Antibody replacements against a Streptomyces acyltransferase domain

A phenylalanine, the only one in the target sequence, sits on a helix among small, aliphatic and charged neighbors. It marks the binding site on an acyltransferase domain-containing protein from Streptomyces, of which this sequence may be one domain. Every structure and outcome here is a computed prediction, and none comes from an assay.

Target: MALAGRGGMVSVGLDAEGAAGLAGRWPGRVSVAAVNGPVSTVVSGDADALDELMAFAQESGVRVRRIEVDYA

Starting antibody Fv: VH: EVQLVESGGGLVQPGGSLRLSCAASGFTLGDYAMSWVRQAPGKGLEWVANINKDGSRTYYLDSLKGRFTISRDNAKNSLYLQMNSLRAEDTAVYYCARFLISKKTGFPPWGQGTLVTVSS VL: DIQMTQSPSSLSASVGDRVTITCRASQGIGKALAWYQQKPGKAPKLLLYAASLLWSGVPSRFSGSGSGTDFTLTISSLQPEDFATYYCQQDDIKSSTFGQGTKVEIK

Predicted structure:
Amino acid sequence: MALAGRGGMVSVGLDAEGAAGLAGRWPGRVSVAAVNGPVSTVVSGDADALDELMAFAQESGVRVRRIEVDYA
Amino acid sequence: EVQLVESGGGLVQPGGSLRLSCAASGFTLGDYAMSWVRQAPGKGLEWVANINKDGSRTYYLDSLKGRFTISRDNAKNSLYLQMNSLRAEDTAVYYCARFLISKKTGFPPWGQGTLVTVSS
Amino acid sequence: DIQMTQSPSSLSASVGDRVTITCRASQGIGKALAWYQQKPGKAPKLLLYAASLLWSGVPSRFSGSGSGTDFTLTISSLQPEDFATYYCQQDDIKSSTFGQGTKVEIK
């Protein structure tokens, strides 16, 4: 069951353009949330879409890290 | 320098077997999913198989399942394609390719290819 | 396997023409689509990835658009070096099927 607050954030080792291209694989479920630097971008979306994104990105040498988000 | 070099192609009779190799240099193959793609003479590009970075999952064009096996040996920085029960329609140039997600590397995503000819 | 269908299969054009090639996926693929250029006797060259992003060294006259099932490659002003065959590809580890190709010939 997907509940409110089951979203998440993932830091990706891509620029904003590359991160938007990656997020576009999950239309309506993942989008760019923040640009932290020229090779550091945050995407946000459904937890399960972000799990798929992380698995995909790791297979192509892209650094990814789940960001802990406190909804409490 | 970063390279992918395919080898193991040649002339083989129908029903025969052949094992292709792809040697990576200048980067760690084990960090990437990898692909085999082929092109028959005068024909288009055809995806053959993919393998994830640790080799635990493989994916094939449906028509090739059971005859072709993709594998890797990350300790040897190498990718392989085992081809069995070869047919004339398997005649093609075979390319290995790194699975692409980022343009930050400067090397081409494909090797130069190795020719497989299946003929009596 | 996801089927990728390109249109047209071939076209004739003159230098300076605007050329448009389409690609349709049999299922939604988001923006997981690449475009390649291939000249006779050569390995394919990547032009675009993620539907619209230019690869390193690719001239800006190449552009791509689309998401889901319908995608377009556009060459805004055709140059002599652009006569080649173009392929779309679903760019996914589970399935990386190609379109059948579009040959762009000199008129």

Numbering is sequential along each chain. H: and L: mark the antibody's heavy and light chains, and target residues have no prefix. The heavy chain begins mainly against the helix containing Phe56 and Glu59, and the light chain mainly against the helix running through Glu17 and Arg25. Each mutant is made from, and compared with, the best so far, called the working design.

H:R57K/H:F99I/L:K31Q is predicted to bind more weakly. H:Phe99 lies against Phe56, L:Lys31 makes a backbone hydrogen bond with Gly24, and H:Arg57 has no steady partner. The mutant cannot be placed reliably. Losing the aromatic pairing may matter, but the three replacements cannot be separated.

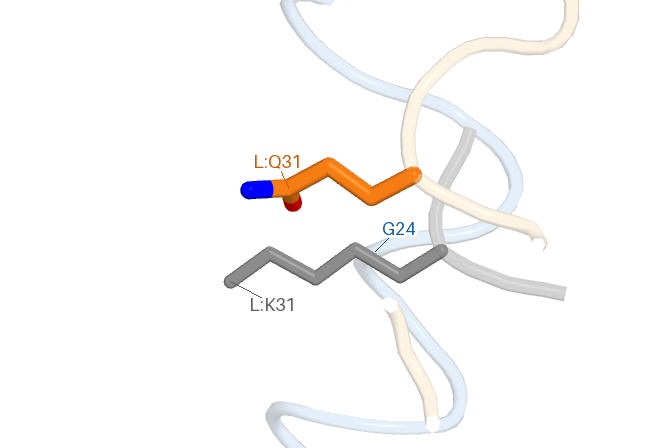
L:K31Q beside Gly24, with the old side chain gray, the new one orange and the target blue. Throughout, dashed lines are the polar contacts of just the one model drawn; a bond that most other predictions lack is treated as absent in the text.

The calculation disfavors H:A33H/H:K53R/L:L53K. H:Ala33 and H:Lys53 both hydrogen-bond to Glu59, the lysine also reaches the Gln58 backbone, and L:Leu53 rests on Glu17. Added positive charge might seem suited to these glutamates, yet the mutant's position is uncertain. Bulkier groups may crowd the helix end.

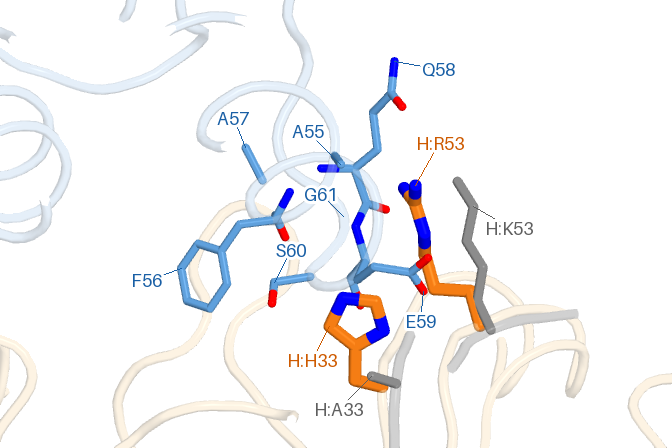
H:K53R and H:A33H laid onto the earlier pose, near Ala55 through Gly61.

H:A33V alone is also predicted to bind more weakly. The alanine in CDR-H1 touches Glu59 and bonds to it backbone to backbone, while the valine model gives no trustworthy contacts. Branching right beside the backbone could disturb that close approach.

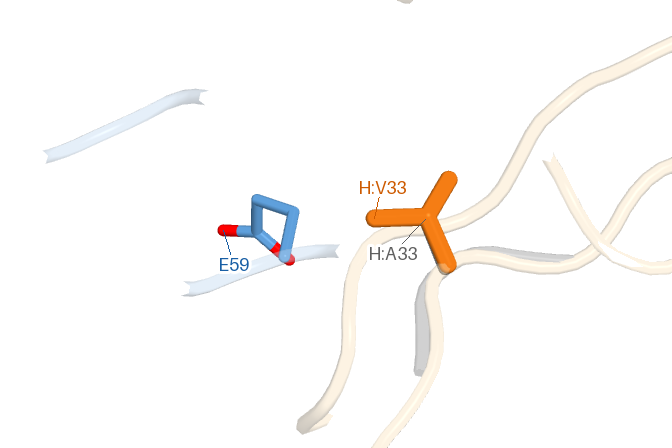
H:A33V laid onto the earlier pose, beside Glu59.

With H:I101T, predicted binding weakens. The CDR-H3 isoleucine covers Leu22, Phe56, Ala57, Ser60 and Val62, a largely nonpolar patch between the helices. Threonine yields no dependable complex, plausibly because its hydroxyl is poorly suited to burial there.

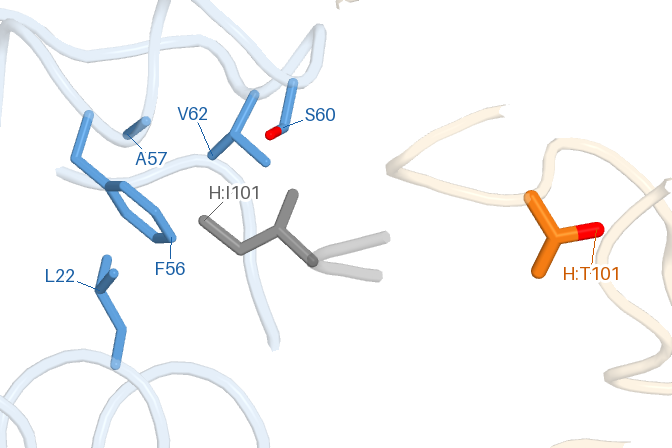
H:I101T laid onto the earlier pose, among Leu22, Phe56, Ala57, Ser60 and Val62.

H:I101P/L:G30K/L:L53W is disfavored. It puts proline at that same patch, lysine where glycine skims Gly24, Arg25 and Pro27, and tryptophan in place of the leucine on Glu17. The binding arrangement is unresolved. Loop strain, repulsion from Arg25 or excess bulk could each contribute.

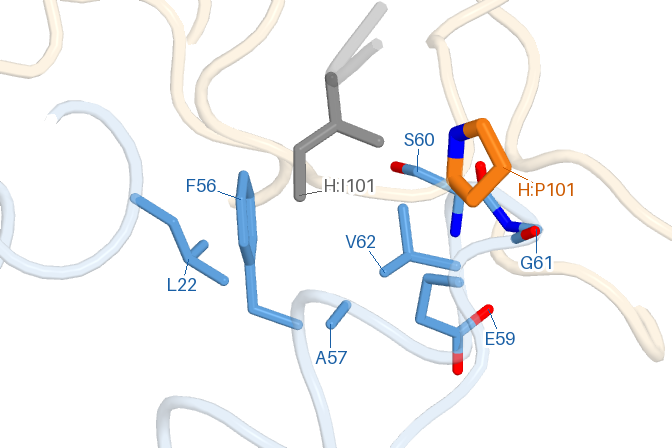
H:I101P laid onto the earlier pose, near Leu22, Phe56, Ser60 and Val62.

L:A32L is predicted to bind more weakly. This CDR-L1 alanine lies against Arg25, which forms a salt bridge with L:Asp91. The leucine mutant has no reliable placement, suggesting little spare room beside the arginine.

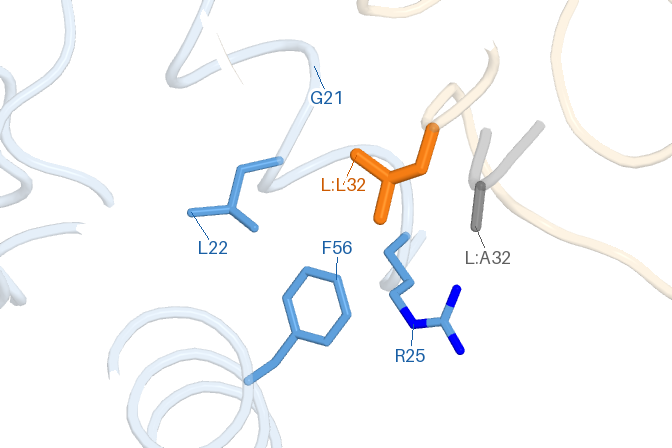
L:A32L with Gly21, Leu22, Arg25 and Phe56.

L:K31T is predicted to bind more tightly and becomes the working design. Threonine keeps the lysine's backbone bond and contact with Gly24, and adds a side-chain hydrogen bond to that glycine's backbone. A short hydroxyl-bearing residue appears well matched to this exposed stretch of helix, although L:Ile93 loses touch with Glu59.

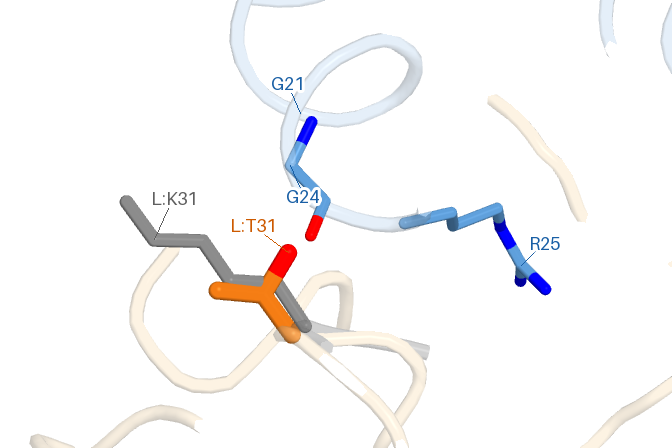
L:K31T with Gly21, Gly24 and Arg25.

H:A33G leaves predicted binding about the same and is not kept. The backbone bond to Glu59 survives, H:Phe99 gains contact with Glu59, and L:Ile93 with both Phe56 and Glu59. The alanine methyl seems dispensable.

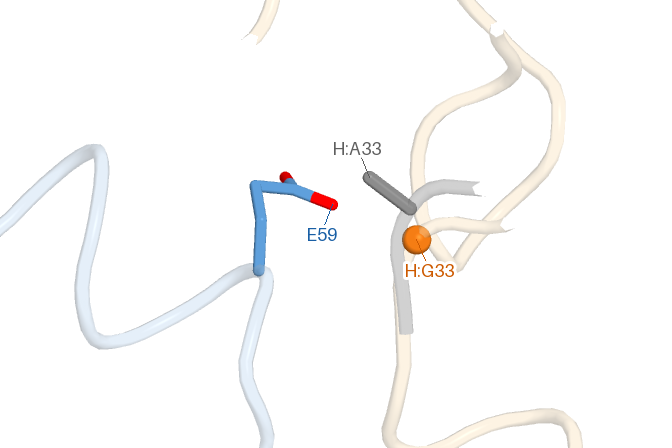
H:A33G beside Glu59.

The calculation favors H:A33L/H:N52L/H:I101V, and all three replacements carry forward. H:Leu33 keeps the backbone bond and adds side-chain contact with Glu59, which H:Leu52 also presses against where asparagine only grazed it. H:Val101 retains Phe56 and Ser60, gives up Ala57 and Val62, and meets Leu22. The leucines may suit the glutamate's nonpolar stem, and leucine branches farther from the backbone than the valine tried at H:33. No single replacement can be credited.

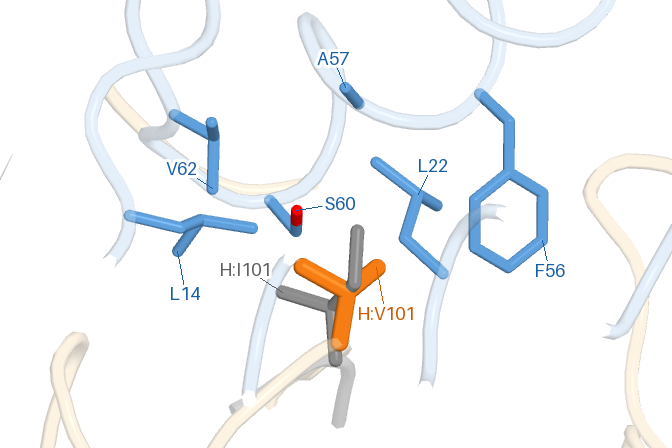
H:I101V with Leu14, Leu22, Phe56, Ala57, Ser60 and Val62.

H:L52N/H:K103N/L:T31Q is predicted to bind far more weakly. It removes the leucine on Glu59, a salt bridge from H:Lys103 to Glu17, and the threonine hydroxyl bonded to Gly24. No credible complex emerges, and the loss may be shared among these sites.

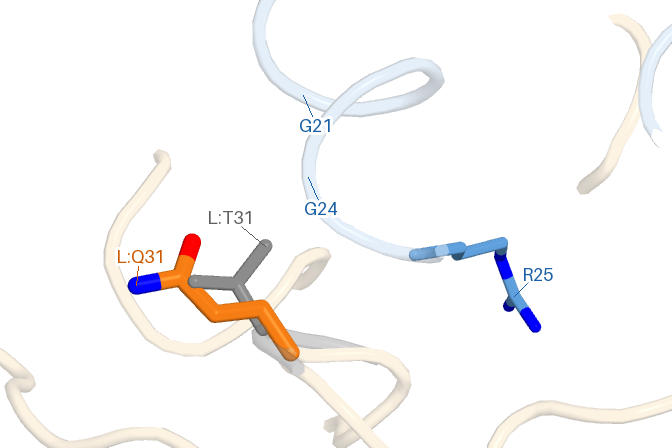
L:T31Q laid onto the earlier pose, near Gly21, Gly24 and Arg25.

H:D31N/H:F99S/L:D92G is strongly disfavored too. Beforehand, H:Asp31 bonds to Gly61 through its backbone, H:Phe99 contacts Phe56 and Glu59, and L:Asp92 brushes Phe56. The mutant's contacts cannot be trusted. Exchanging a large ring for serine is a plausible cause, though it is not tested alone.

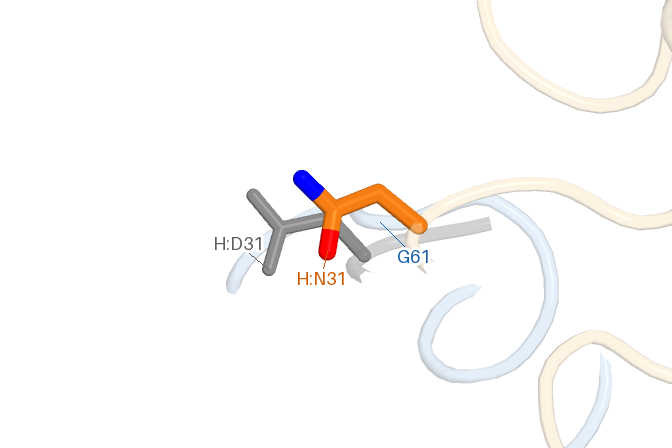
H:D31N beside Gly61.

H:S102L is predicted to bind more tightly and joins the working design. Serine only skims Leu14 and Gly18, whereas leucine lies against Leu14, Leu22, Phe56, Ala57, Ser60 and Val62, probably filling the nonpolar patch more completely. CDR-H3 appears to resettle: H:Leu100 gains Phe56 and a backbone hydrogen bond to Ser60, and H:Lys103 meets Leu14. The gain comes even though H:Phe99 leaves Phe56 and Glu59, and H:Asp31 loses its bond to Gly61.

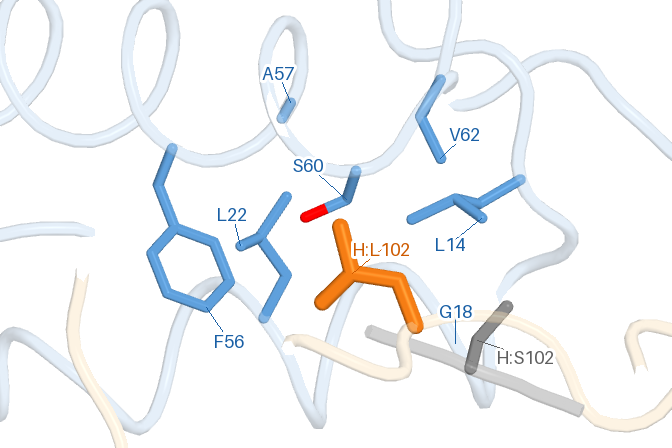
H:S102L with Leu14, Gly18, Leu22, Phe56, Ala57, Ser60 and Val62.

For H:L100I, the prediction is essentially unchanged, so leucine stays. Isoleucine still touches Phe56 but lacks the Ser60 bond. Elsewhere L:Thr31 gains a bond to the Arg25 backbone and L:Ile93 loses Ala55, changes that may roughly cancel.

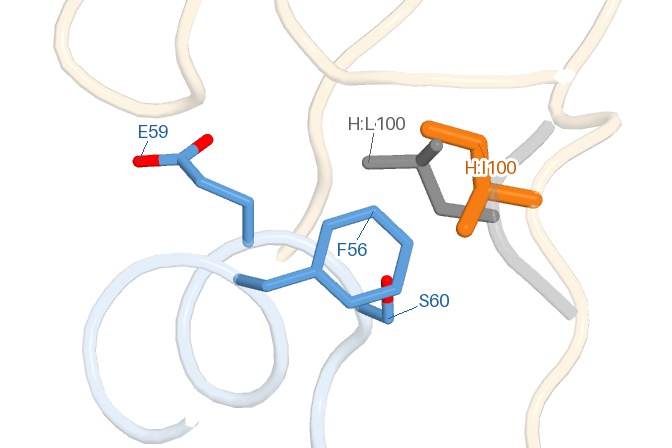
H:L100I with Phe56, Glu59 and Ser60.

L:I29K is neither favored nor disfavored, and is set aside. Isoleucine just brushes Arg25, and lysine is similarly remote from Gly24 and Arg25, consistent with a peripheral position. L:Thr31 loses some close contact with Gly24.

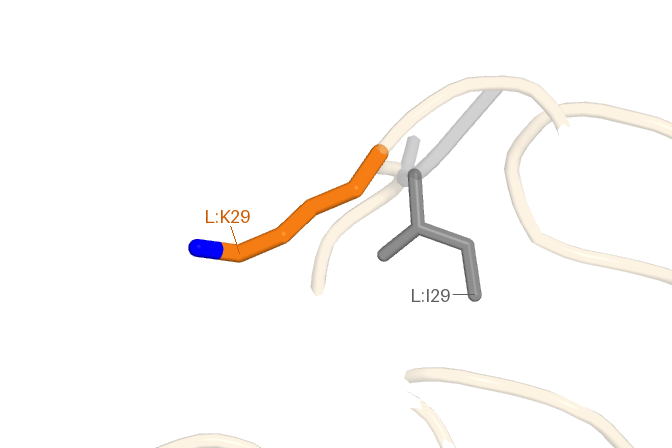
L:I29K, with no target residue near enough to draw.

H:L33Y is predicted to bind more weakly. Tyrosine preserves both the backbone bond and the contact with Glu59, but H:Leu100 loses its bond to Ser60 and L:Ile93 leaves Ala55. The large ring may shift its neighbors.

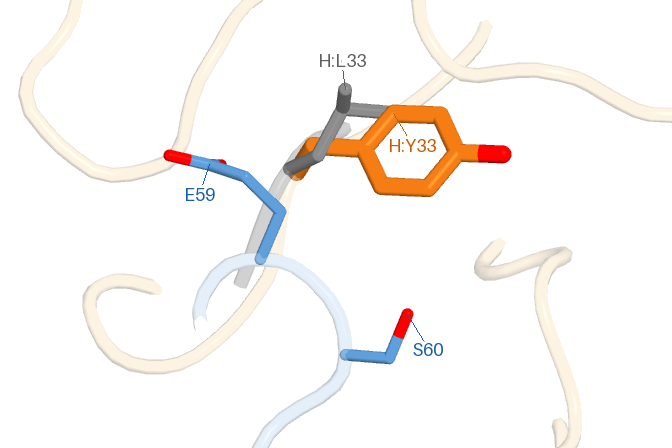
H:L33Y with Glu59 and Ser60.

H:G106D makes no appreciable difference to predicted binding and is not adopted. Neither glycine nor aspartate at this CDR-H3 position has a steady target contact.

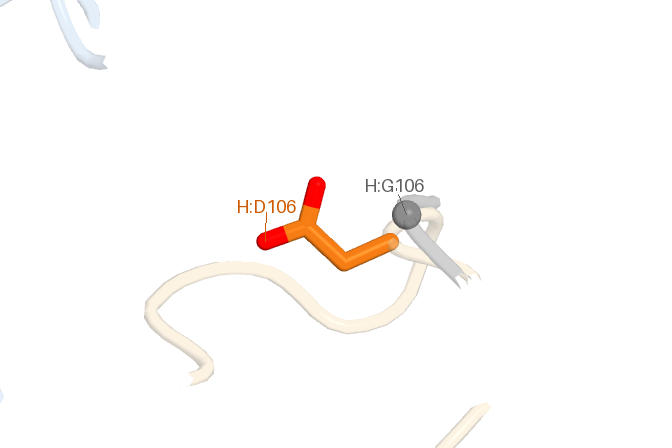
H:G106D, with no target residue near enough to draw.

The best design overall carries H:A33L/H:N52L/H:I101V/H:S102L/L:K31T. The calculation favors it by a wide margin over the start and models its interface with confidence.

Final antibody Fv: VH: EVQLVESGGGLVQPGGSLRLSCAASGFTLGDYLMSWVRQAPGKGLEWVANILKDGSRTYYLDSLKGRFTISRDNAKNSLYLQMNSLRAEDTAVYYCARFLVLKKTGFPPWGQGTLVTVSS VL: DIQMTQSPSSLSASVGDRVTITCRASQGIGTALAWYQQKPGKAPKLLLYAASLLWSGVPSRFSGSGSGTDFTLTISSLQPEDFATYYCQQDDIKSSTFGQGTKVEIK

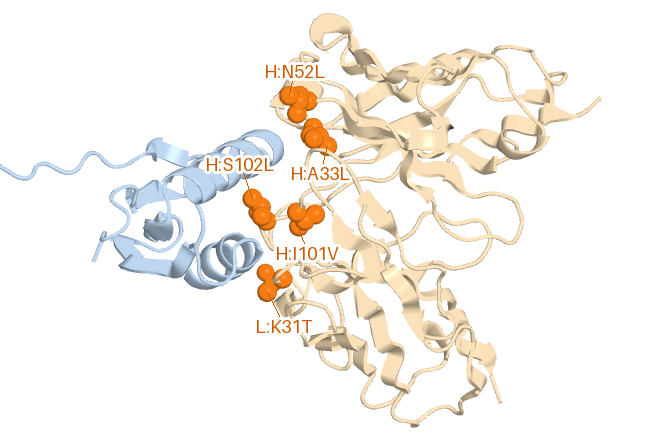
The whole final complex, with the target pale blue, the antibody pale orange and the replaced side chains as orange spheres.

The predictions favor aliphatic side chains from CDR-H3 on the patch around Leu22, Phe56 and Val62. Leucine at H:102 covers it, with leucine or isoleucine at H:100 against Phe56. Around Glu59, they favor a backbone hydrogen bond from H:33, with H:Lys53 bonding to Gln58 and Glu59 and H:Tyr32 on Ser60 and Gly61. Leucines at H:33 and H:52 complete this region, though their benefit is seen only together with H:Val101.

On the other helix, the favored design uses threonine at L:31 to bond to the Gly21 and Gly24 backbones, a small alanine at L:32, and L:Asp91 to pair with Arg25. The calculations argue against threonine at H:101 while it covers the nonpolar patch, valine or tyrosine at H:33, and leucine at L:32. Charges added at the outlying L:29 and H:106 bring no predicted gain.